# Antibody Fv variants against a bacterial DUF4160 domain-containing protein

Target, a bacterial DUF4160 domain-containing protein: MHEISLFYGIRITMNWNEHNQLHFHVSYADYKATVLIQESRIDKGYIPNRQLKLVLAWCEIHRDELMQNWELSRQDKPLNCINPLI

Starting Fv, with VH and VL each numbered sequentially: VH: EVQLVQSGAEVKKPGESLKISCKGSGYTFTLIPIGWVRQMPGKGLEWMGDIMLLDSDTTYSEKFKVQVTISADKSISTAYLQWSSLKASDTAMYYCARHGSAKETGGVPFFEYWGQGTLVTVSS VL: DIVMTQTPLSLSVTPGQPASISCRSSQSLDDYDGDNSLHWYLQKPGQSPQLLIYKASNRASGVPDRFSGSGSGTDFTLKISRVEAEDVGVYYCSQRIQNIITFGQGTKVEIK

Predicted complex (target, then binder):
Amino acid sequence: MHEISLFYGIRITMNWNEHNQLHFHVSYADYKATVLIQESRIDKGYIPNRQLKLVLAWCEIHRDELMQNWELSRQDKPLNCINPLI
Amino acid sequence: EVQLVQSGAEVKKPGESLKISCKGSGYTFTLIPIGWVRQMPGKGLEWMGDIMLLDSDTTYSEKFKVQVTISADKSISTAYLQWSSLKASDTAMYYCARHGSAKETGGVPFFEYWGQGTLVTVSS
Amino acid sequence: DIVMTQTPLSLSVTPGQPASISCRSSQSLDDYDGDNSLHWYLQKPGQSPQLLIYKASNRASGVPDRFSGSGSGTDFTLKISRVEAEDVGVYYCSQRIQNIITFGQGTKVEIK
Repeated sequence: MHEISLFYGIRITMNWNEHNQLHFHVSYADYKATVLIQESRIDKGYIPNRQLKLVLAWCEIHRDELMQNWELSRQDKPLNCINPLI
Repeated sequence: EVQLVQSGAEVKKPGESLKISCKGSGYTFTLIPIGWVRQMPGKGLEWMGDIMLLDSDTTYSEKFKVQVTISADKSISTAYLQWSSLKASDTAMYYCARHGSAKETGGVPFFEYWGQGTLVTVSS
Repeated sequence: DIVMTQTPLSLSVTPGQPASISCRSSQSLDDYDGDNSLHWYLQKPGQSPQLLIYKASNRASGVPDRFSGSGSGTDFTLKISRVEAEDVGVYYCSQRIQNIITFGQGTKVEIK
């Protein structure tokens, strides 16, 4: 997993894995979840509600950059860091 | 020895307000939600919502988010469930329950500790 | 929302005999790490619910080993190898994979 952003203790990572779904990984403390890029919603796992709202807002702002990173991951290329939520 | 102690049974009339409480002891404040669960007479369990006591961050079930208010007073380790205007259909047993810590649960929440329940009866 | 369906809704068991309860979800409860969000609770008559099994197969503290859970994906099973009088009550499965908790309808277990 590559860290692509970090804000308010929330770690955002993306994998070069075999999954065909457009998603990224989120961790906060010992909680972890996946978020669907196009849908801007939690897929699996659990993140406390306050942090989930921040993640979903960040996802909305940076959807194009997340989609670009997904495409880079399919090409086995380095991923870009994405600006944290301010 | 985690304990959740709820306020006593309530008998109310439609249109009245009500606030019931759930006081926790035997653990320290961390990022651990307290949830509220409704059980209507003779029916199953329904999750109403969760609150993180430290910052009062609240998640509601869509069904309940306009019907009740979940709140907390972290200075006394207490969560609340509140109605501004009760209906006869609010007659039920209400449980509070605490999740296990994320470390203990592996980040997959479940209700580890339960209060004794508060029976709310709303009738004319 | 994820729908949790339990079968049977009621079960009458001769003491000492096994019992089996099924819980089916409307979508997979598997996590990407092989974990899941399927939990079982028991509500004994006149009592609050209590945690029985977490993450499909893990017994909570103090739960006798005659209780076992299994399953993955959308199909999960709770088994009691030898039902005792103290096992009567209503058994609920539950899930939380999208920050929303849903419960099954419950299965009432009683002694013949």

Nothing was measured at the bench: all structures and effects on binding were computed.

## VH G107T + VL R96L

With VH G107T + VL R96L in place, predicted binding rose. In CDR-L3, VL Arg96 had rested against target Tyr46, and leucine kept that contact while also reaching target Gly45. A nonpolar side chain plausibly suited the ring better than a charged one. VH Thr107, like the glycine before it, only grazed the target. Elsewhere, VH His99 met target Tyr46 and VL Tyr32 met target His23, while VH Ala102 left target Tyr31. Neither mutation could be credited alone, and both were carried forward.

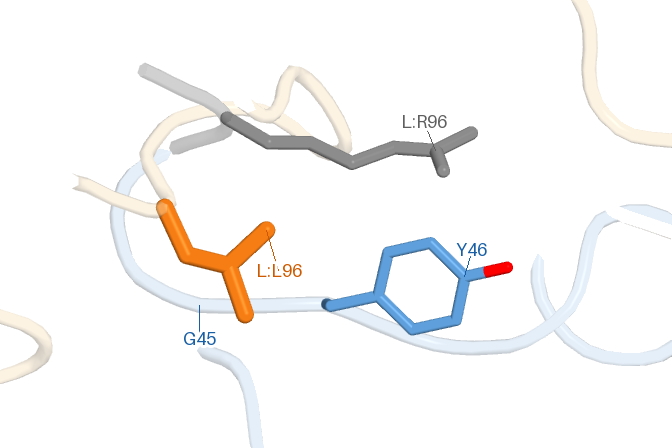
VL R96L beside target Gly45 and Tyr46, with the old side chain gray, the new one orange and target residues blue. Throughout, dashed lines are the polar contacts of just the one model drawn; the text counts only contacts that most of the models share.

## VL Y32S + VL I97L

For VL Y32S + VL I97L, the prediction was far weaker binding than the best design so far. VL Tyr32, in CDR-L1, had lain against target His23 and Thr34 and hydrogen-bonded to Asp43, whereas VL Ile97 had hardly touched the target. The variant could not be placed reliably, so its contacts were unknown, but losing the tyrosine seemed the likelier cause.

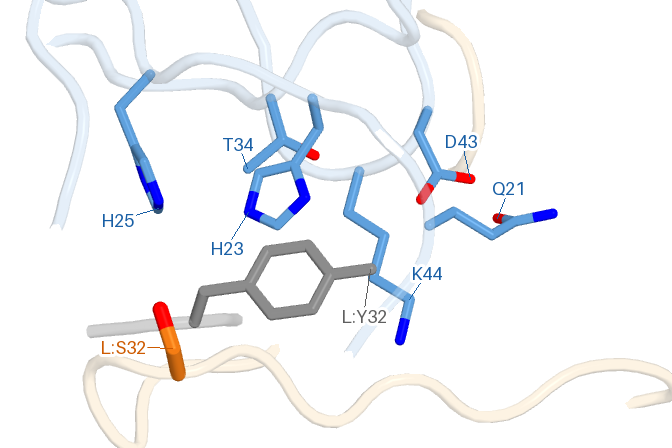
VL Y32S with target residues including His23, Thr34 and Asp43.

## VL L96R + VL I97Y

Following VL L96R + VL I97Y, the Fv was predicted to bind far more weakly. This put a charge back where VL Leu96 had met target Gly45 and Tyr46, and added a bulky ring next door. No trustworthy pose emerged, and either change could have been responsible.

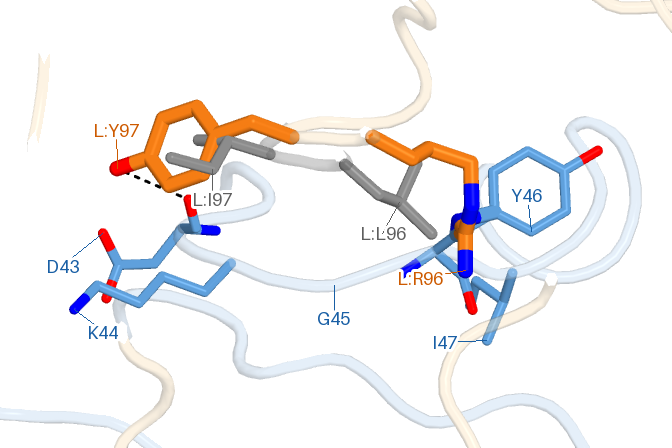
VL L96R + VL I97Y with the target stretch from Asp43 to Ile47.

## VH G100N

Predicted affinity after VH G100N stood about level with the best design so far. Neither residue at this CDR-H3 position held a steady target contact. Further along the loop, VH Ala102 and Thr107 gained contact with target Tyr31, and VH Lys103 with target Asp30, while VH His99 lost target Tyr46. These changes may have cancelled out, and the mutation was not kept.

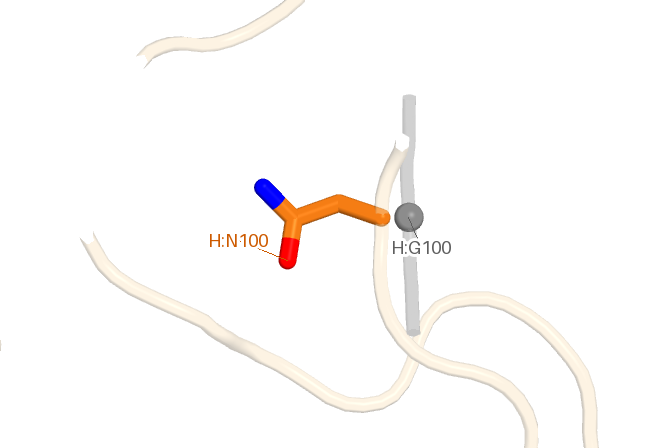
VH G100N, with the old binder laid onto the new pose and no target residue close enough to draw.

## VL Y32S + VL N99Q

The pair VL Y32S + VL N99Q was predicted to be strongly affinity-reducing. Besides removing the tyrosine ring, it lengthened VL Asn99, which had nestled against target Ile42 and Tyr46 and hydrogen-bonded to the backbone of Gly45 and Ile47. There was no dependable pose to inspect, though a second large drop involving VL Y32S cast suspicion on that mutation.

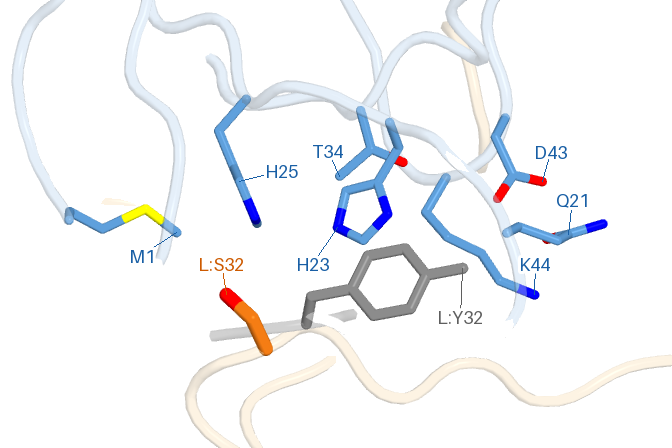
VL Y32S laid onto the earlier design's pose, with target residues including His23, Thr34 and Asp43.

## VH T58L + VH H99M

With VH T58L + VH H99M in place, modelled binding fell. VH position 58 bonded to target Asn49 through its backbone, so leucine preserved that link. VH His99 had hydrogen-bonded to target Tyr31 and leaned on both that ring and Tyr46, but methionine only brushed Tyr46. This loss was the more visible explanation, despite a new backbone hydrogen bond from VH Leu31 to target Tyr31.

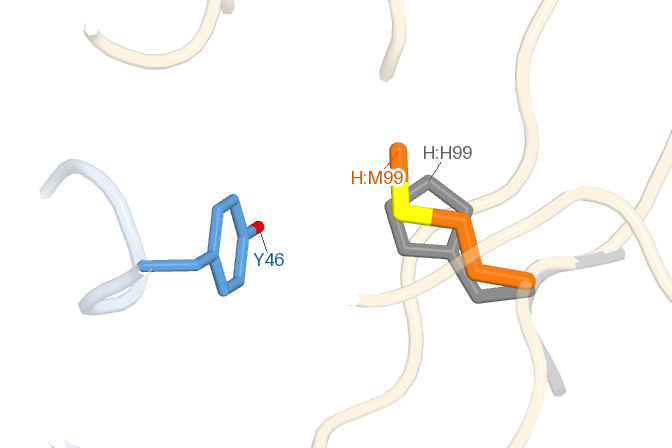
VH H99M near target Tyr46, with the old binder laid onto the new pose.

## VH V108R + VL Y32S

The computed call on VH V108R + VL Y32S was weakened binding. VH Val108 had sat against target Asp30 and Tyr31. Arginine might in principle pair with that aspartate, but the modelled complex was too uncertain to tell, and its effect could not be separated from the loss of VL Tyr32.

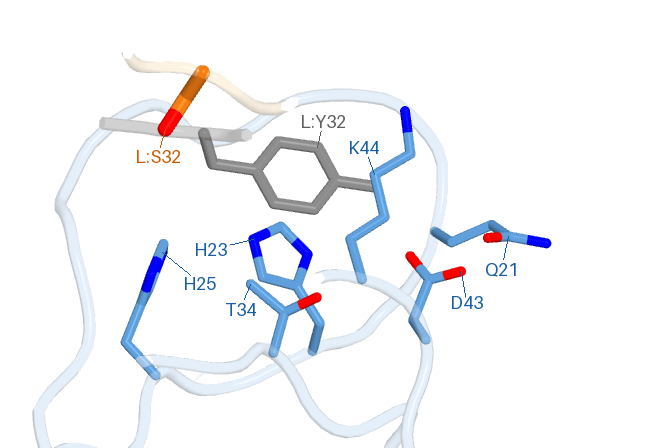
VL Y32S with target Gln21, His23, His25, Thr34, Asp43 and Lys44.

## VH F29D + VL L96I

Following VH F29D + VL L96I, the Fv was expected to bind more strongly. VH position 29, in CDR-H1, had no stable target contact before or after, while VL Ile96 kept target Tyr46 and let go of Gly45. The pose shifted, bringing VH Leu31 against target Tyr28 and Tyr31, with a backbone hydrogen bond to the latter. In exchange, VH His99 lost target Tyr46, VL Ser28 lost target Lys44, and VL Tyr32 lost target His23. The gain may have come from this reseating, which either mutation could have caused. Both were kept.

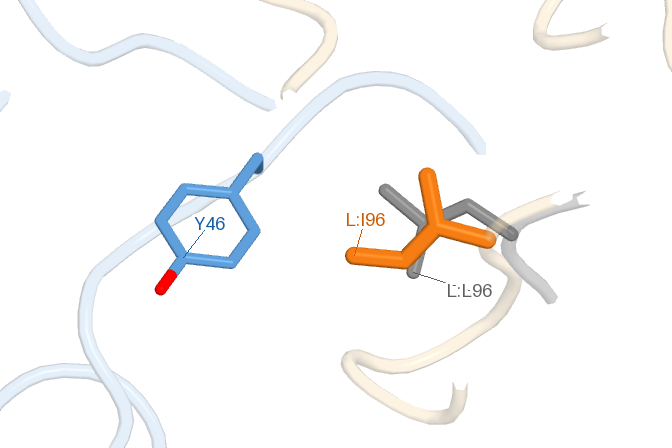
VL L96I beside target Tyr46, with the old binder laid onto the new pose.

## VH D55N

Predicted affinity after VH D55N stood far below that of the best design so far. In CDR-H2, VH Asp55 had formed a salt bridge with target Arg50, which asparagine scarcely reached. The neighboring bridge from VH Asp57 to target Lys53 also disappeared. Since asparagine is nearly the same size as aspartate, this single mutation argued that the negative charge mattered.

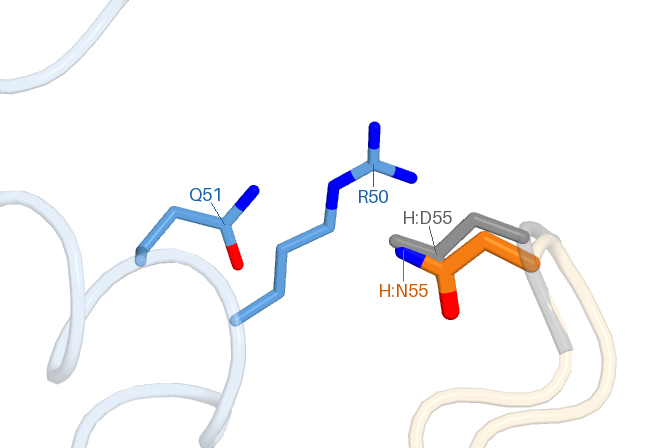
VH D55N with target Arg50 and Gln51.

## VH L53P

VH L53P was predicted to be affinity-enhancing, and it was carried forward. Neither leucine nor proline steadily touched the target, so the contacts did not explain the gain. Proline restricts the backbone and might have steadied CDR-H2 in a useful shape.

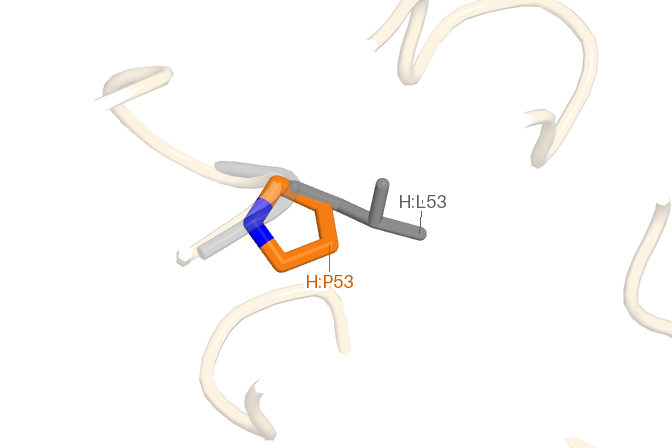
VH L53P, with no target residue near enough to draw.

## VH D57N

With VH D57N in place, computed binding fell. Asparagine kept the contact and backbone hydrogen bond with target Arg50 and found Gln51, but gave up the hydrogen bond to Asn49 and the salt bridge to Lys53. The pose also moved, pulling VH Leu31 off target Tyr28 and Tyr31. New contacts, including a hydrogen bond from VH Asp50 to target Tyr46, apparently did not compensate. Again, an acid seemed to suit this basic target helix better than an amide.

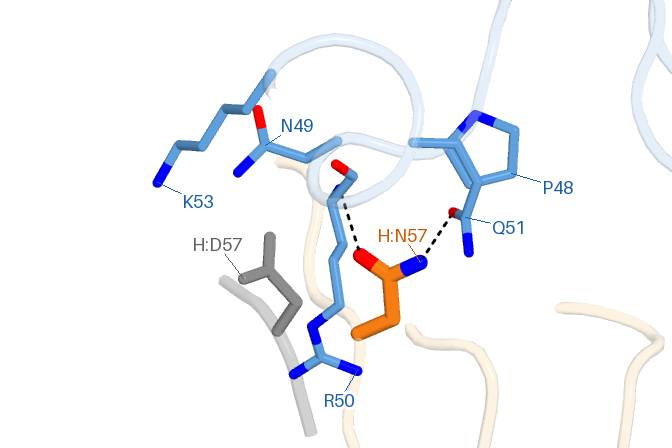
VH D57N with target Pro48, Asn49, Arg50, Gln51 and Lys53.

## VH G100N on the updated background

This time, the prediction for VH G100N was improved binding. The asparagine still made no lasting target contact, but VH Thr107 gained hydrogen bonds to the backbone of target Lys32 and Tyr46, suggesting an indirect effect on the shape of CDR-H3. Meanwhile, VL Tyr32 lost a hydrogen bond to target His25, and VL Asp33 lost its salt bridge to target Lys32.

The mutation was kept. It had looked neutral before VH F29D, VH L53P and VL L96I were present, so its value appeared to depend on the background.

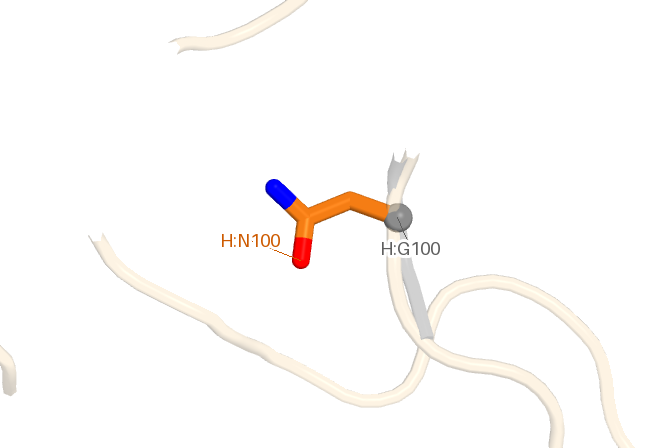
VH G100N, with no target residue within drawing range.

## VL N99Q

Following VL N99Q, the Fv was predicted to bind about as strongly as before. Glutamine retained the contact with target Tyr46 and the hydrogen bond to the Ile47 backbone, and extended to Asn49. Possibly offsetting that, VH Asp57 lost its bond to the target Arg50 backbone and VL Asp31 left target Lys44. The mutation was not adopted.

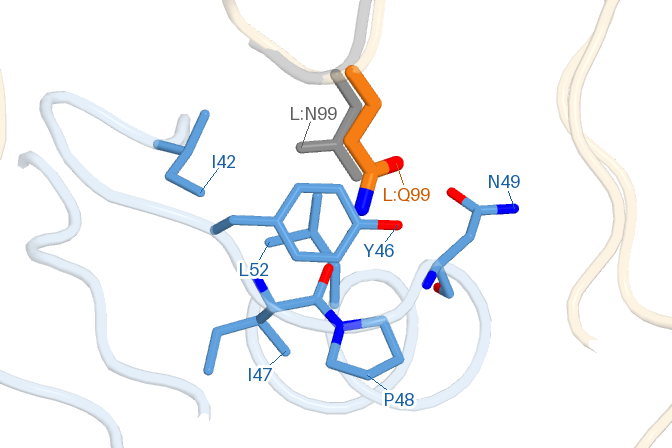
VL N99Q with target residues including Tyr46, Ile47 and Asn49.

## VL N99I

Modelled affinity after VL N99I stood roughly level with the best design so far. Isoleucine lay against target Tyr46 and Asn49 but lacked the hydrogen bond to the Ile47 backbone. That bond therefore seemed dispensable, or replaceable by nonpolar contact. VL Asn99 stayed.

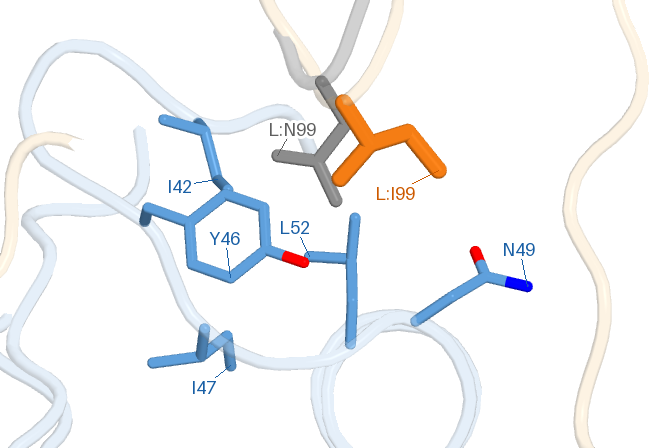
VL N99I with target Ile42, Tyr46, Ile47, Asn49 and Leu52.

## VH T107S + VL Y32S

The combination VH T107S + VL Y32S was computed to be affinity-reducing. VH Ser107 still touched target Tyr31 and bonded to the Lys32 backbone, but lost threonine's packing against Lys32 and its bond to the Tyr46 backbone. VL Tyr32 had by now covered target Lys32, Ala33, Thr34, Lys44 and Gly45, whereas serine merely skimmed Lys44. Both smaller side chains gave up contacts, so both may have contributed.

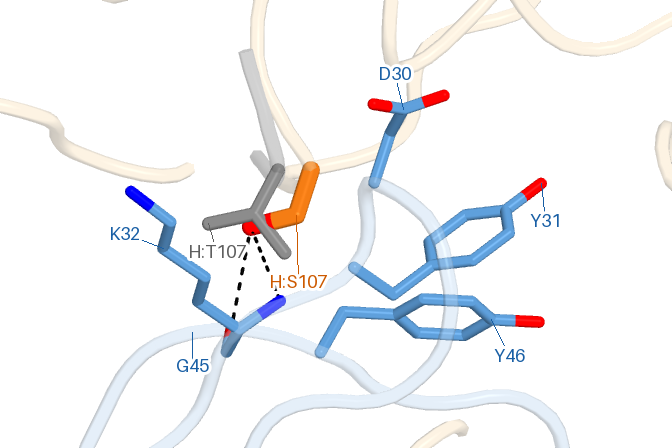
VH T107S with target Asp30, Tyr31, Lys32, Gly45 and Tyr46.

## VH T59S + VL Y32K

With VH T59S + VL Y32K in place, predicted binding dropped. VH Ser59 met target Asn49 more closely than threonine had, but VL Lys32 found no steady partner, and VL Asp31 lost its hydrogen bond to the target Gly45 backbone. A flexible cation was probably a poor substitute for a ring on a patch that already held lysines.

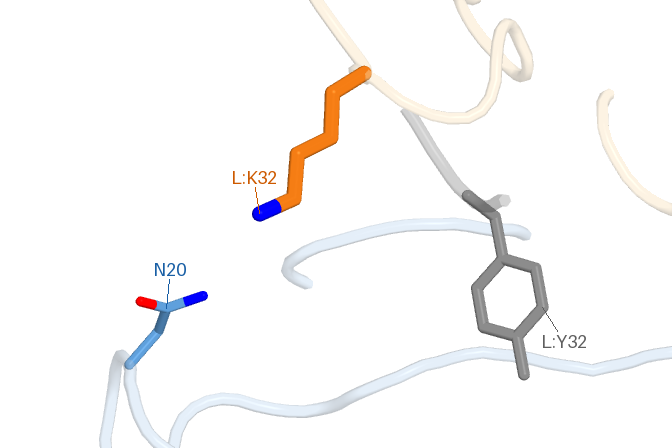
VL Y32K with target Asn20, the old binder laid onto the new pose.

## VH A102I + VL Y32A

For VH A102I + VL Y32A, the computed call was greatly weakened binding. VH Ile102 touched target Asp30 and Tyr31 just as alanine had, while VL Ala32 held none of the tyrosine's contacts. VH Thr107 also lost target Tyr31 and its bond to the target Lys32 backbone. The missing ring was a likely cause, though the added bulk in CDR-H3 could have played a part.

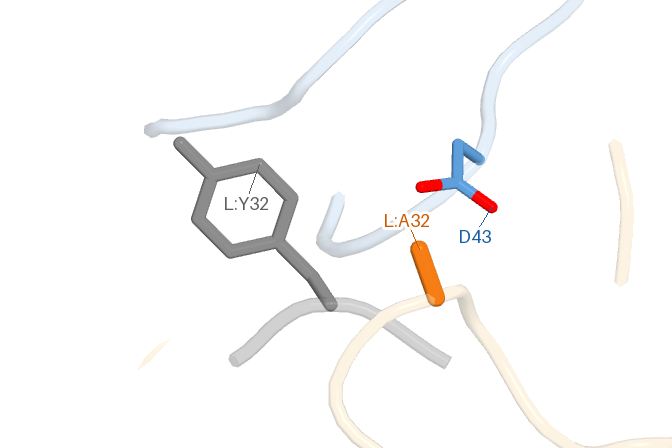
VL Y32A with target Asp43, the old binder laid onto the new pose.

## The best design and what this target wants

The overall best carried VH F29D + VH L53P + VH G100N + VH G107T + VL R96I relative to the start. It was predicted to bind far better than the starting Fv, and its interface was modelled with confidence.

Final sequence: VH: EVQLVQSGAEVKKPGESLKISCKGSGYTDTLIPIGWVRQMPGKGLEWMGDIMPLDSDTTYSEKFKVQVTISADKSISTAYLQWSSLKASDTAMYYCARHNSAKETGTVPFFEYWGQGTLVTVSS VL: DIVMTQTPLSLSVTPGQPASISCRSSQSLDDYDGDNSLHWYLQKPGQSPQLLIYKASNRASGVPDRFSGSGSGTDFTLKISRVEAEDVGVYYCSQIIQNIITFGQGTKVEIK

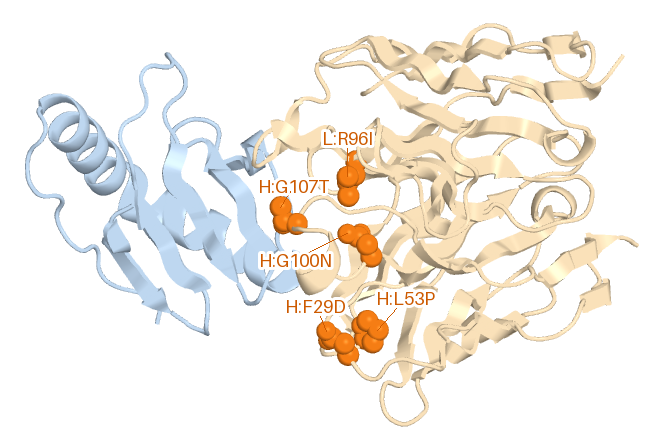
The whole final complex, with the target pale blue, the binder pale orange and side chains that differ from the start as orange spheres.

The predictions favored acidic side chains at VH 55 and 57, facing Arg50 and Lys53 on the target helix. Single mutations supported both preferences. They also favored tyrosine at VL 32, spread across the target surface around Thr34 and Lys44. Every variant replacing it fared worse, although each carried a second mutation.

Around target Tyr46, the preferred designs had a branched nonpolar residue at VL 96 and threonine at VH 107, which ended up bonded to the target backbone. VH Pro109 also lay against that tyrosine, while VH Met52 met target Pro48, and VH Leu31 and Ala102 covered target Tyr31. VL 99 was more forgiving, accepting asparagine, glutamine or isoleucine. Away from direct contact, the predictions favored proline at VH 53 and, in the later background, asparagine at VH 100.

The changes to avoid, by these predictions, were neutralizing VH Asp55 or Asp57 and putting a small or positively charged residue at VL 32. With less certainty, they also argued against restoring arginine at VL 96 or swapping VH His99 for methionine.